# Nanobody substitutions at a helical surface of a TrmB domain protein

A surface that mixes exposed hydrocarbon with polar groups poses a double problem: a binder must cover the apolar side chains while leaving nearby polar groups either paired or open to water. The target here, the transcription regulator TrmB N-terminal domain-containing protein from Desulfoluna, offered such a surface on its helices and adjoining loops. The sequence used may represent one domain of the protein. All structures and effects on binding were computed, not measured.

Target sequence: MHMDQKIFTLGLPTETVSCYLLLTGLADQDLPLTRRGVEPLWAGDAAGFHAALGELERRGVIAIPEEADAPLRLLPPEMWRD

Starting nanobody (VHH) sequence: EVQLVESGGGLVQAGGSLRLFCAASGFTFGTLLNAWLRQAPGKRREWVALIYGTGRTYYADSVKDRFTISRDNAKNTVSLQMNSLKPEDTAIYFCARLTLSNGLLWGQGTQVTVSS

Predicted structure:
């Protein structure tokens, strides 16, 4: 299980949390977490998707790789910043 | 386009129970999770309960042990059983569903009002 309930305590916008839940839902099904594979499942526009990913990265929730085809990494809650 | 439709909202006395339902208007495939959110007047929308495609569930601390999320795969519906309701549970309740077929879907919301 990849989802951690600490995500609900960080004061993140609903849209940013939905991005996290999208990533953890895919991870639980062993599906790829590449930006290209995930973006079509996002409900909003590309700018909103990238803003949500950026916020998750700033809070230490995910790591965004340099290679576009490399999967996003879900980081353990010990690395998350309040 | 596929839409989610909530039902079961209404007025209830504190200590009472309600059961909310969420149905899709059409076919969906590859459900990753179902969720309930709520928005009280003057407050931000919050995540209330989740059920993953695997069946694992999560609840906000404020509703834990009082609310139960369930799904019926045969009917393609999700429900939220709400027991021991408090006035602070008063909100518009929204369902959401993440699917491989349609991405993230939202419902229009149903009002729940808990009187003291």
């Amino acid at each position: 299980m990849h989802m951690d309930q600490k995500i609900f305590t960080l004061g993140l916008p609903t849209e940013t949390v939905s991005c996290y839940l999208l990533l953890t839902g895919l991870a639980d099904q062993d599906l790829p977490l590449t930006r290209r594979g995930v973006e079509p499942l996002w409900a909003g526009d590309a700018a909103g998707f990238h803003a949500a990913l950026g916020e998750l990265e700033r809070r230490g929730v995910i790591a965004i790789p340099e290679e576009a085809d490399a999967p996003l990494r879900l980081l353990p809650p010990e690395m998350w910043r309040d | 386009e596929v839409q989610l439709v909530e039902s079961g909202g209404g007025l209830v006395q504190a200590g009472g129970s309600l059961r909310l339902f969420c149905a899709a208007s059409g076919f969906t495939f590859g459900t990753l999770l179902n969720a309930w959110l709520r928005q009280a007047p003057g407050k931000r929308r919050e995540w209330v309960a989740l059920i993953y495609g695997t069946g694992r569930t999560y609840y906000a601390d404020s509703v834990k042990d009082r609310f139960t999320i369930s799904r019926d795969n045969a009917k393609n519906t999700v429900s939220l059983q709400m027991n021991s309701l408090k006035p602070e549970d008063t909100a518009i309740y929204f369902c959401a569903r993440l699917t491989l077929s349609n991405g993230l879907l939202w419902g229009q919301g149903t009002q729940v009002t808990v009187s003291s």

Residues are numbered sequentially along each chain, not by an antibody scheme. In the starting model, binder framework residue Trp47 lay against target Phe8, Thr14, Val17, Ser18 and Leu21, with all three CDRs contributing around it. Each variant was built on and compared with the working design, the best obtained up to that point. Substitutions always refer to the binder.

## Leu98Ile

Leu98 in CDR3 rested against target Leu22. Its replacement by isoleucine was predicted to be beneficial, and this variant became the working design. Ile98 reached target Leu21 as well as Leu22, and binder Tyr52 gained packing against target Thr24. Moving the branch closer to the backbone probably gave a better fit to the adjacent leucines without changing side-chain volume.

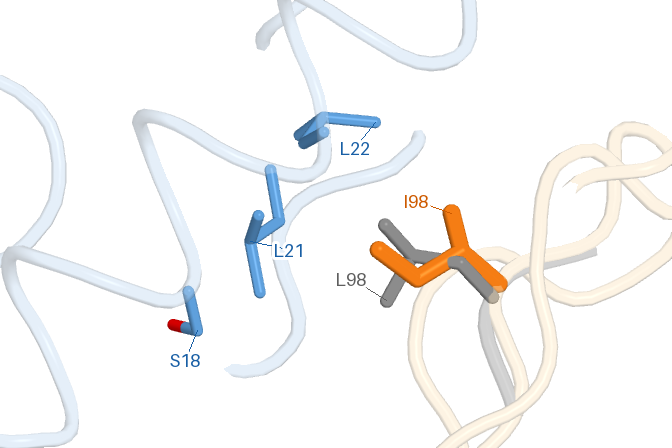
Leu98Ile beside target Ser18, Leu21 and Leu22, with the old side chain in gray, the new one in orange and target residues in blue. Dashes in these pictures mark polar contacts in a single prediction; the discussion ignores those that don't recur across predictions.

## Thr54His/Tyr58Val

In CDR2, Thr54 touched and hydrogen-bonded to target Asp28, while Tyr58 lay against target Met3 and Gln5. The pair of substitutions was predicted to be strongly deleterious and was not kept. No reliable binding pose emerged. Either the loss of the threonine hydroxyl or the removal of the aromatic ring could have been responsible, and their effects could not be separated.

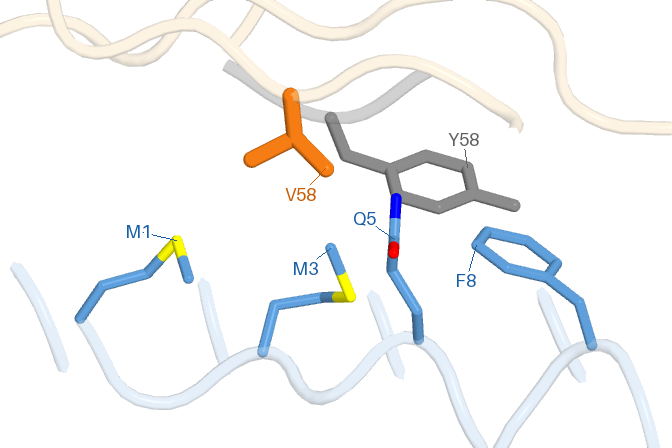
The Tyr58Val substitution with target Met1, Met3, Gln5 and Phe8.

## Leu50Arg

Leu50 in CDR2 contacted target Phe8 and Leu21. Arginine here was predicted to be highly deleterious, so leucine stayed. The complex could not be modelled with confidence. A long, charged side chain would plausibly be hard to accommodate between apolar residues that offer nothing to compensate for its lost hydration.

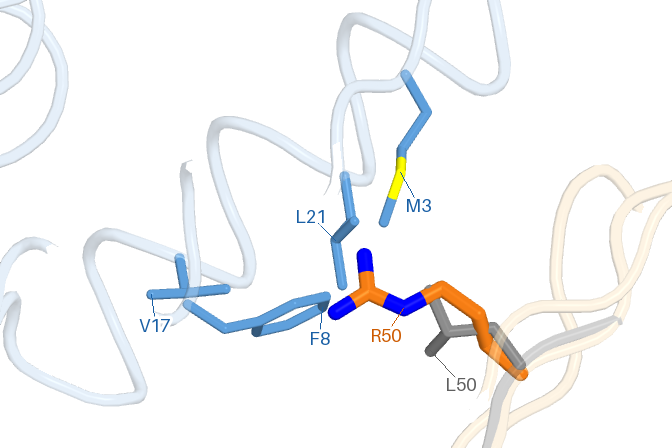
Leu50Arg, laid onto the earlier design's pose, with target Met3, Phe8, Val17 and Leu21.

## Gly103Ser

Gly103 in CDR3 only grazed target Leu41. Introducing serine had a strongly deleterious predicted effect, and the variant was set aside. Ser103 remained at the margin of Leu41, but neighboring binder Leu104 lost its main-chain hydrogen bond to that residue and its contact with target Ala43. Glycine may have allowed a backbone conformation that positioned residue 104 against the target.

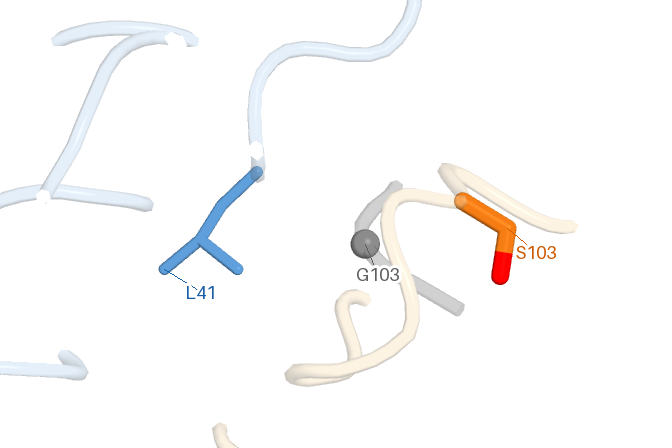
Gly103Ser next to target Leu41.

## Tyr58Thr

The ring of Tyr58, which covered target Met3 and Gln5, was exchanged for threonine. The prediction was strongly deleterious, and tyrosine was retained. Thr58 touched target Met1 instead, while binder Trp47 lost target Thr14 and binder Leu50 lost target Leu21. These wider changes suggested that the large ring helped to seat the nanobody in a way that a short, branched side chain could not.

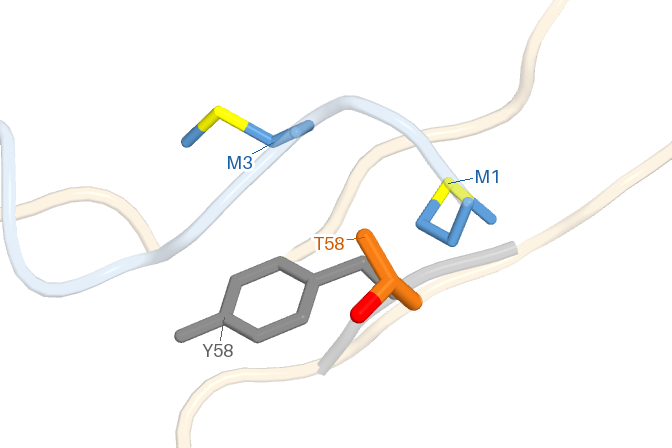
Tyr58Thr with target Met1 and Met3, the old binder laid onto the new pose.

## Leu50Tyr

Tyrosine was placed at position 50, where leucine bridged target Phe8 and Leu21. This was predicted to be markedly deleterious and was not carried forward. Tyr50 kept Phe8, reached target Met3 and hydrogen-bonded to target Gln5, but no longer touched Leu21. Binder Trp47 and Tyr52 also lost packing against target Thr14 and Thr24, respectively. As with arginine, a longer side chain with a polar end appeared to suit this space poorly, even when it found a hydrogen-bonding partner.

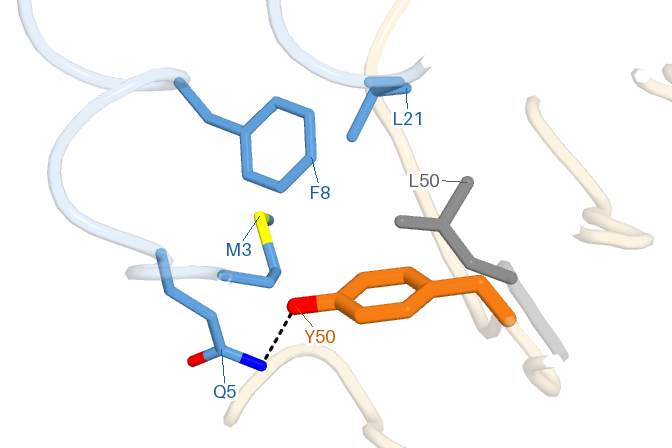
Leu50Tyr among target Met3, Gln5, Phe8 and Leu21.

## Leu100Phe

Leu100 in CDR3 met target Leu31. A strongly deleterious effect was predicted for phenylalanine, leaving the working design unchanged. The ring contacted target Leu26 and Leu41 in addition to Leu31, whereas binder Trp47 lost target Thr14. The extra bulk may have shifted the nanobody, so that local gains came at the expense of fit elsewhere.

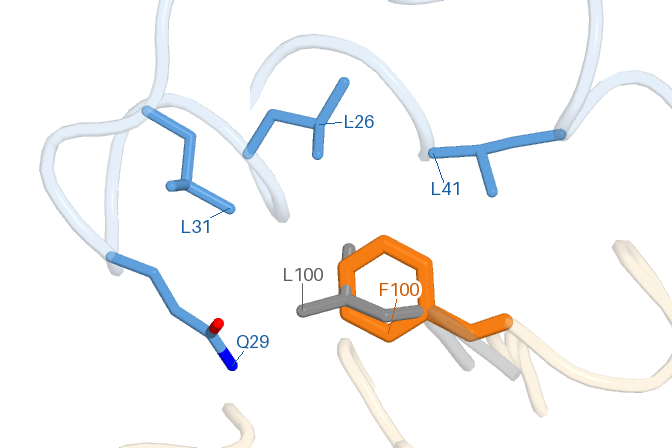
Leu100Phe with target Leu26, Gln29, Leu31 and Leu41.

## Gly103Ile

Gly103, at the edge of target Leu41, was changed to isoleucine. The substitution was predicted to be deleterious, though less so than serine, and was dropped. Ile103 itself made little contact, and binder Leu104 again lost its hydrogen bond to Leu41 and its packing on target Ala43. This time, binder Asn102 gained contacts with target Pro40 and Leu41, including a hydrogen bond to the Pro40 backbone, which may have softened the loss. Since the larger residue fared better than serine, loop conformation seemed a likelier explanation than size alone.

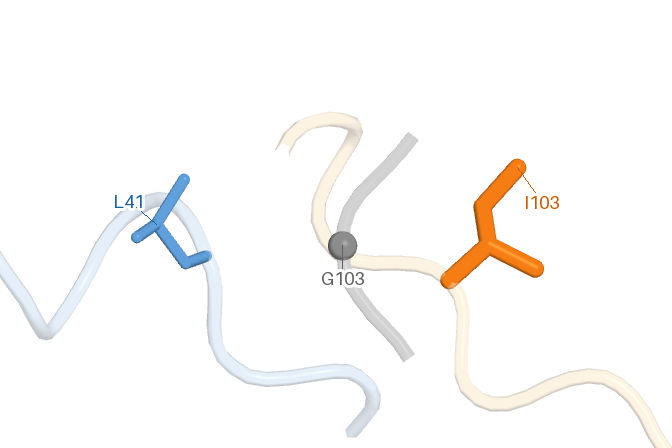
Gly103Ile next to target Leu41.

## Tyr52Ser

Tyr52 in CDR2 spanned target Met3, Thr24, Gly25 and Asp28 and hydrogen-bonded to Thr24. Shortening it to serine was predicted to be severely deleterious, and the change was rejected. The variant had no well-defined pose. Serine kept a hydroxyl but had neither the reach nor the apolar surface of the ring, and probably left this patch uncovered.

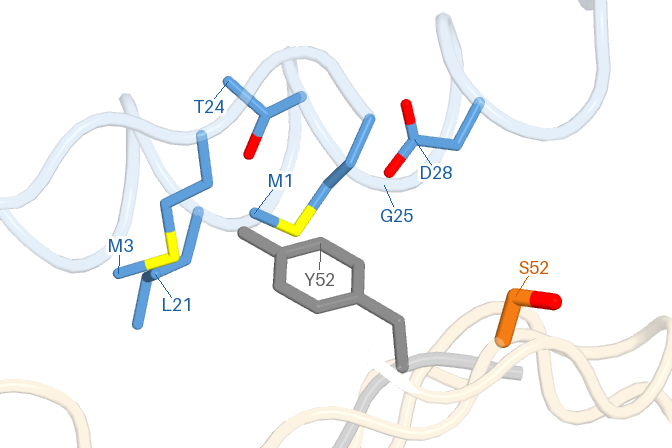
Tyr52Ser with target Met1, Met3, Leu21, Thr24, Gly25 and Asp28.

## Leu32Gly

Leu32 in CDR1 lay over target Gly25, Leu26 and Gln29. With glycine, the predicted effect was strongly deleterious, so Leu32 remained. No dependable arrangement of the complex was found. A glycine in a helix, such as target Gly25, leaves room for a partner's side chain, and removing the leucine presumably emptied that space while also loosening CDR1.

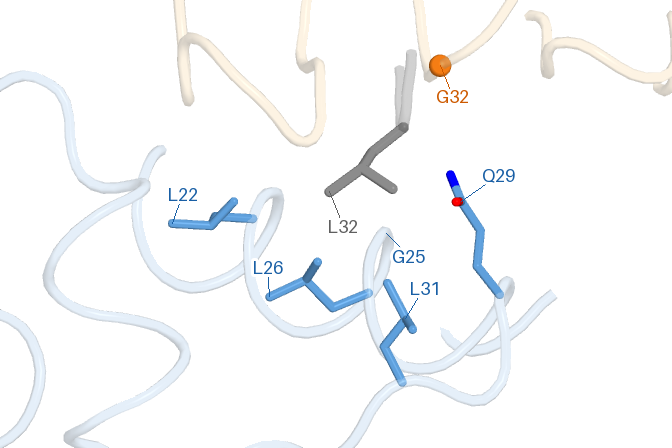
Leu32Gly facing target Leu22, Gly25, Leu26, Gln29 and Leu31.

## Tyr52Phe

This substitution removed the hydroxyl from Tyr52, which contacted target Met3, Gly25 and Asp28 and both packed against and hydrogen-bonded to Thr24. It was predicted to be beneficial and joined Ile98 in the working design. Phe52 retained only the Met3 contact, and binder Thr54 lost its hydrogen bond and packing with Asp28. The contacts therefore did not explain the gain. Together with the serine variant, however, the result suggested that the ring mattered and the hydroxyl was dispensable.

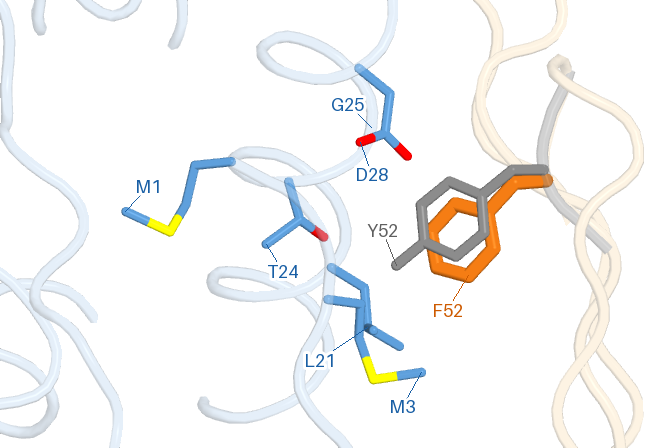
Tyr52Phe with target Met1, Met3, Leu21, Thr24, Gly25 and Asp28.

## Phe52Leu/Gly103Trp

Phe52 rested on target Met3, and Gly103 lay just within reach of target Leu41. Replacing them with leucine and tryptophan was predicted to be strongly deleterious, and neither change was adopted. The model gave no trustworthy pose. Earlier variants made both the loss of the ring and the loss of glycine plausible causes, but neither of these substitutions was tested alone.

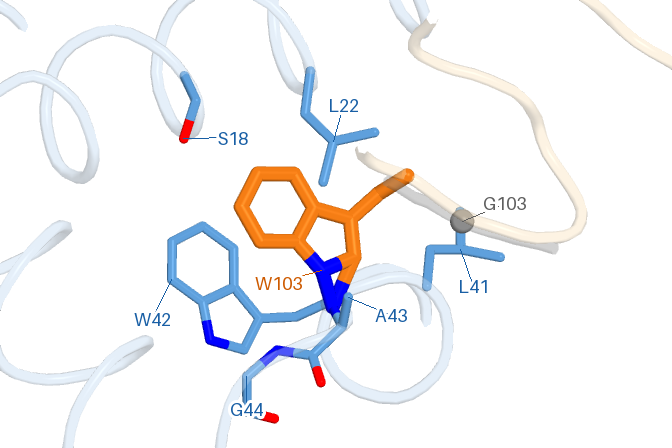
The Gly103Trp substitution with target Ser18, Leu22, Leu41, Trp42, Ala43 and Gly44.

## Thr31Ile

Thr31 in CDR1 hydrogen-bonded through its backbone to target Gln29. Isoleucine was predicted to be essentially neutral, and the working design kept threonine. Ile31 made no persistent target contact, while a hydrogen bond from the backbone of binder Arg45 to target Thr14, seen in the starting model, reappeared. Position 31 thus seemed peripheral, with little depending on its side chain.

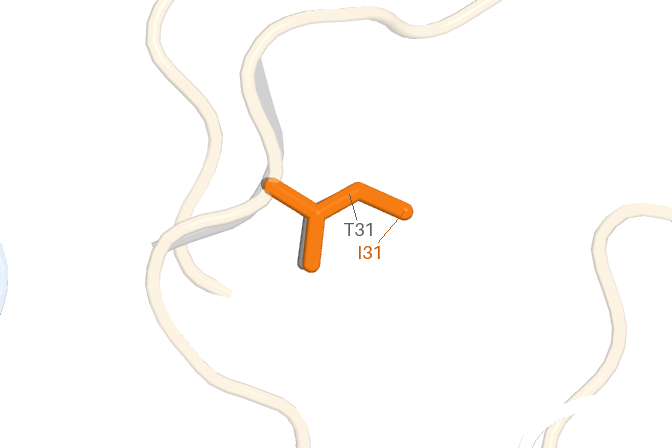
Thr31Ile, with no target residue close enough to be drawn.

## Leu100Ile

Leu100, in contact with target Leu31, was replaced by its isomer. The predicted effect was deleterious, and leucine was kept. Ile100 still touched Leu31. Elsewhere, binder Arg45 regained its backbone hydrogen bond to target Thr14, and binder Thr31 lost its bond to target Gln29. These contacts offered no clear explanation, although the results for isoleucine and phenylalanine together suggested a preference for the shape of leucine.

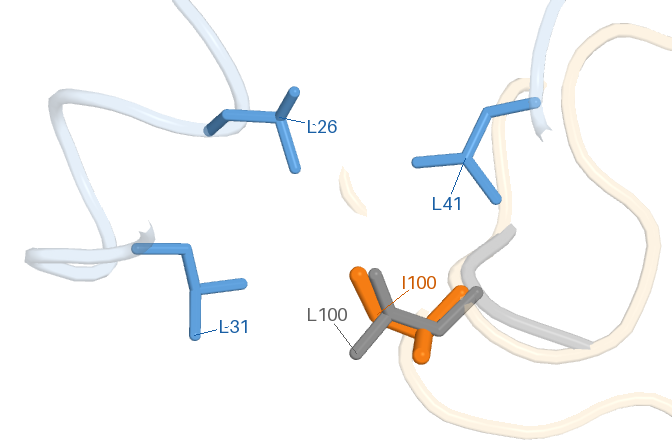
Leu100Ile with target Leu26, Leu31 and Leu41.

## Ile98Phe/Leu104Ser

In the working design, CDR3 residue Ile98 contacted target Leu22, while Leu104 formed a main-chain hydrogen bond with target Leu41 and touched Ala43. The combined substitutions were predicted to be beneficial, and both were carried forward.

Phe98 extended across target Ser18, Leu21 and Leu22. Ser104 preserved the interactions of the leucine and added a side-chain hydrogen bond to the Leu41 backbone. Binder Trp106 gained contact with Ser18 and the bond from binder Arg45 to target Thr14 returned, while binder Leu32 lost target Gln29. Broader coverage of the helix and firmer attachment to the target backbone could each have helped, but the gain could not be assigned to either substitution.

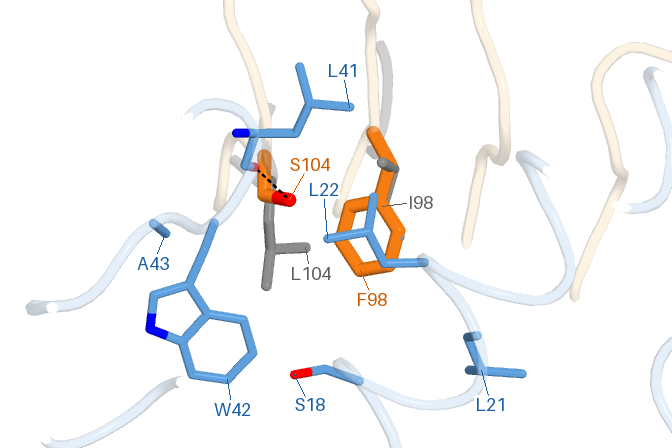
Ile98Phe/Leu104Ser with target Ser18, Leu21, Leu22, Leu41, Trp42 and Ala43.

## Tyr58Phe

Tyr58 now contacted target Met3, Gln5 and Phe8. Removal of its hydroxyl was predicted to be neutral, and tyrosine remained in the working design. Phe58 kept Met3 and Gln5 but no longer reached Phe8. Set against the threonine variant, this suggested that the aromatic ring supplied most of the value of the position.

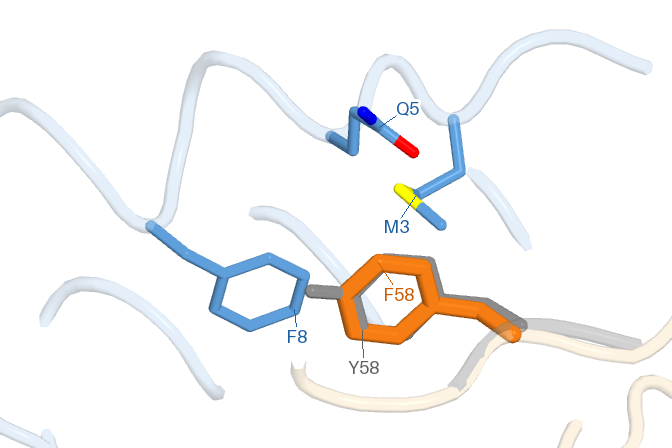
Tyr58Phe with target Met3, Gln5 and Phe8.

## Final design and requirements of the site

The best design differed from the start by Tyr52Phe/Leu98Phe/Leu104Ser. It was predicted to be a large improvement and had a confidently modelled interface. In that model, binder Phe52 touched target Gly25 as well as Met3, and binder Thr54 again hydrogen-bonded to target Asp28.

Final sequence: EVQLVESGGGLVQAGGSLRLFCAASGFTFGTLLNAWLRQAPGKRREWVALIFGTGRTYYADSVKDRFTISRDNAKNTVSLQMNSLKPEDTAIYFCARFTLSNGSLWGQGTQVTVSS

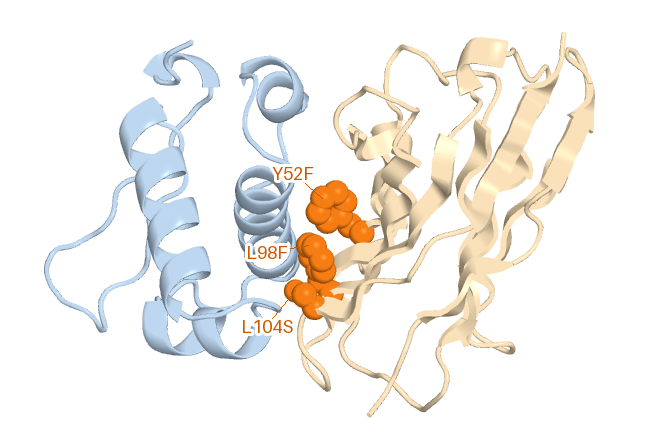
The final complex, with the target in pale blue, the binder in pale orange and side chains that differ from the start as orange spheres.

The predictions favored well-fitted apolar coverage of the target's helical face. On the binder, this meant leucine at position 32 over target Gly25 and Leu26, at 50 against Leu21, and at 100 against Leu31. Aromatic rings were favored at binder positions 52 and 58 near target Met3, with phenylalanine preferred at 52 and either phenylalanine or tyrosine accepted at 58. Binder Trp47 made broad contact but was never varied, and position 31 tolerated isoleucine.

In CDR3, the predictions favored a hydrophobic residue at 98 against target Leu21 and Leu22, and glycine at 103, which appeared to let residue 104 pair with the backbone of target Leu41. Phe98 and Ser104 were supported only as a combination.

The changes to avoid, on these predictions, were long, polar or charged side chains at 50, truncation at 32, 52 or 58, added bulk or altered branching at 100, and replacement of Gly103. Extra contacts at a substituted residue were a poor guide when the surrounding interface lost its fit.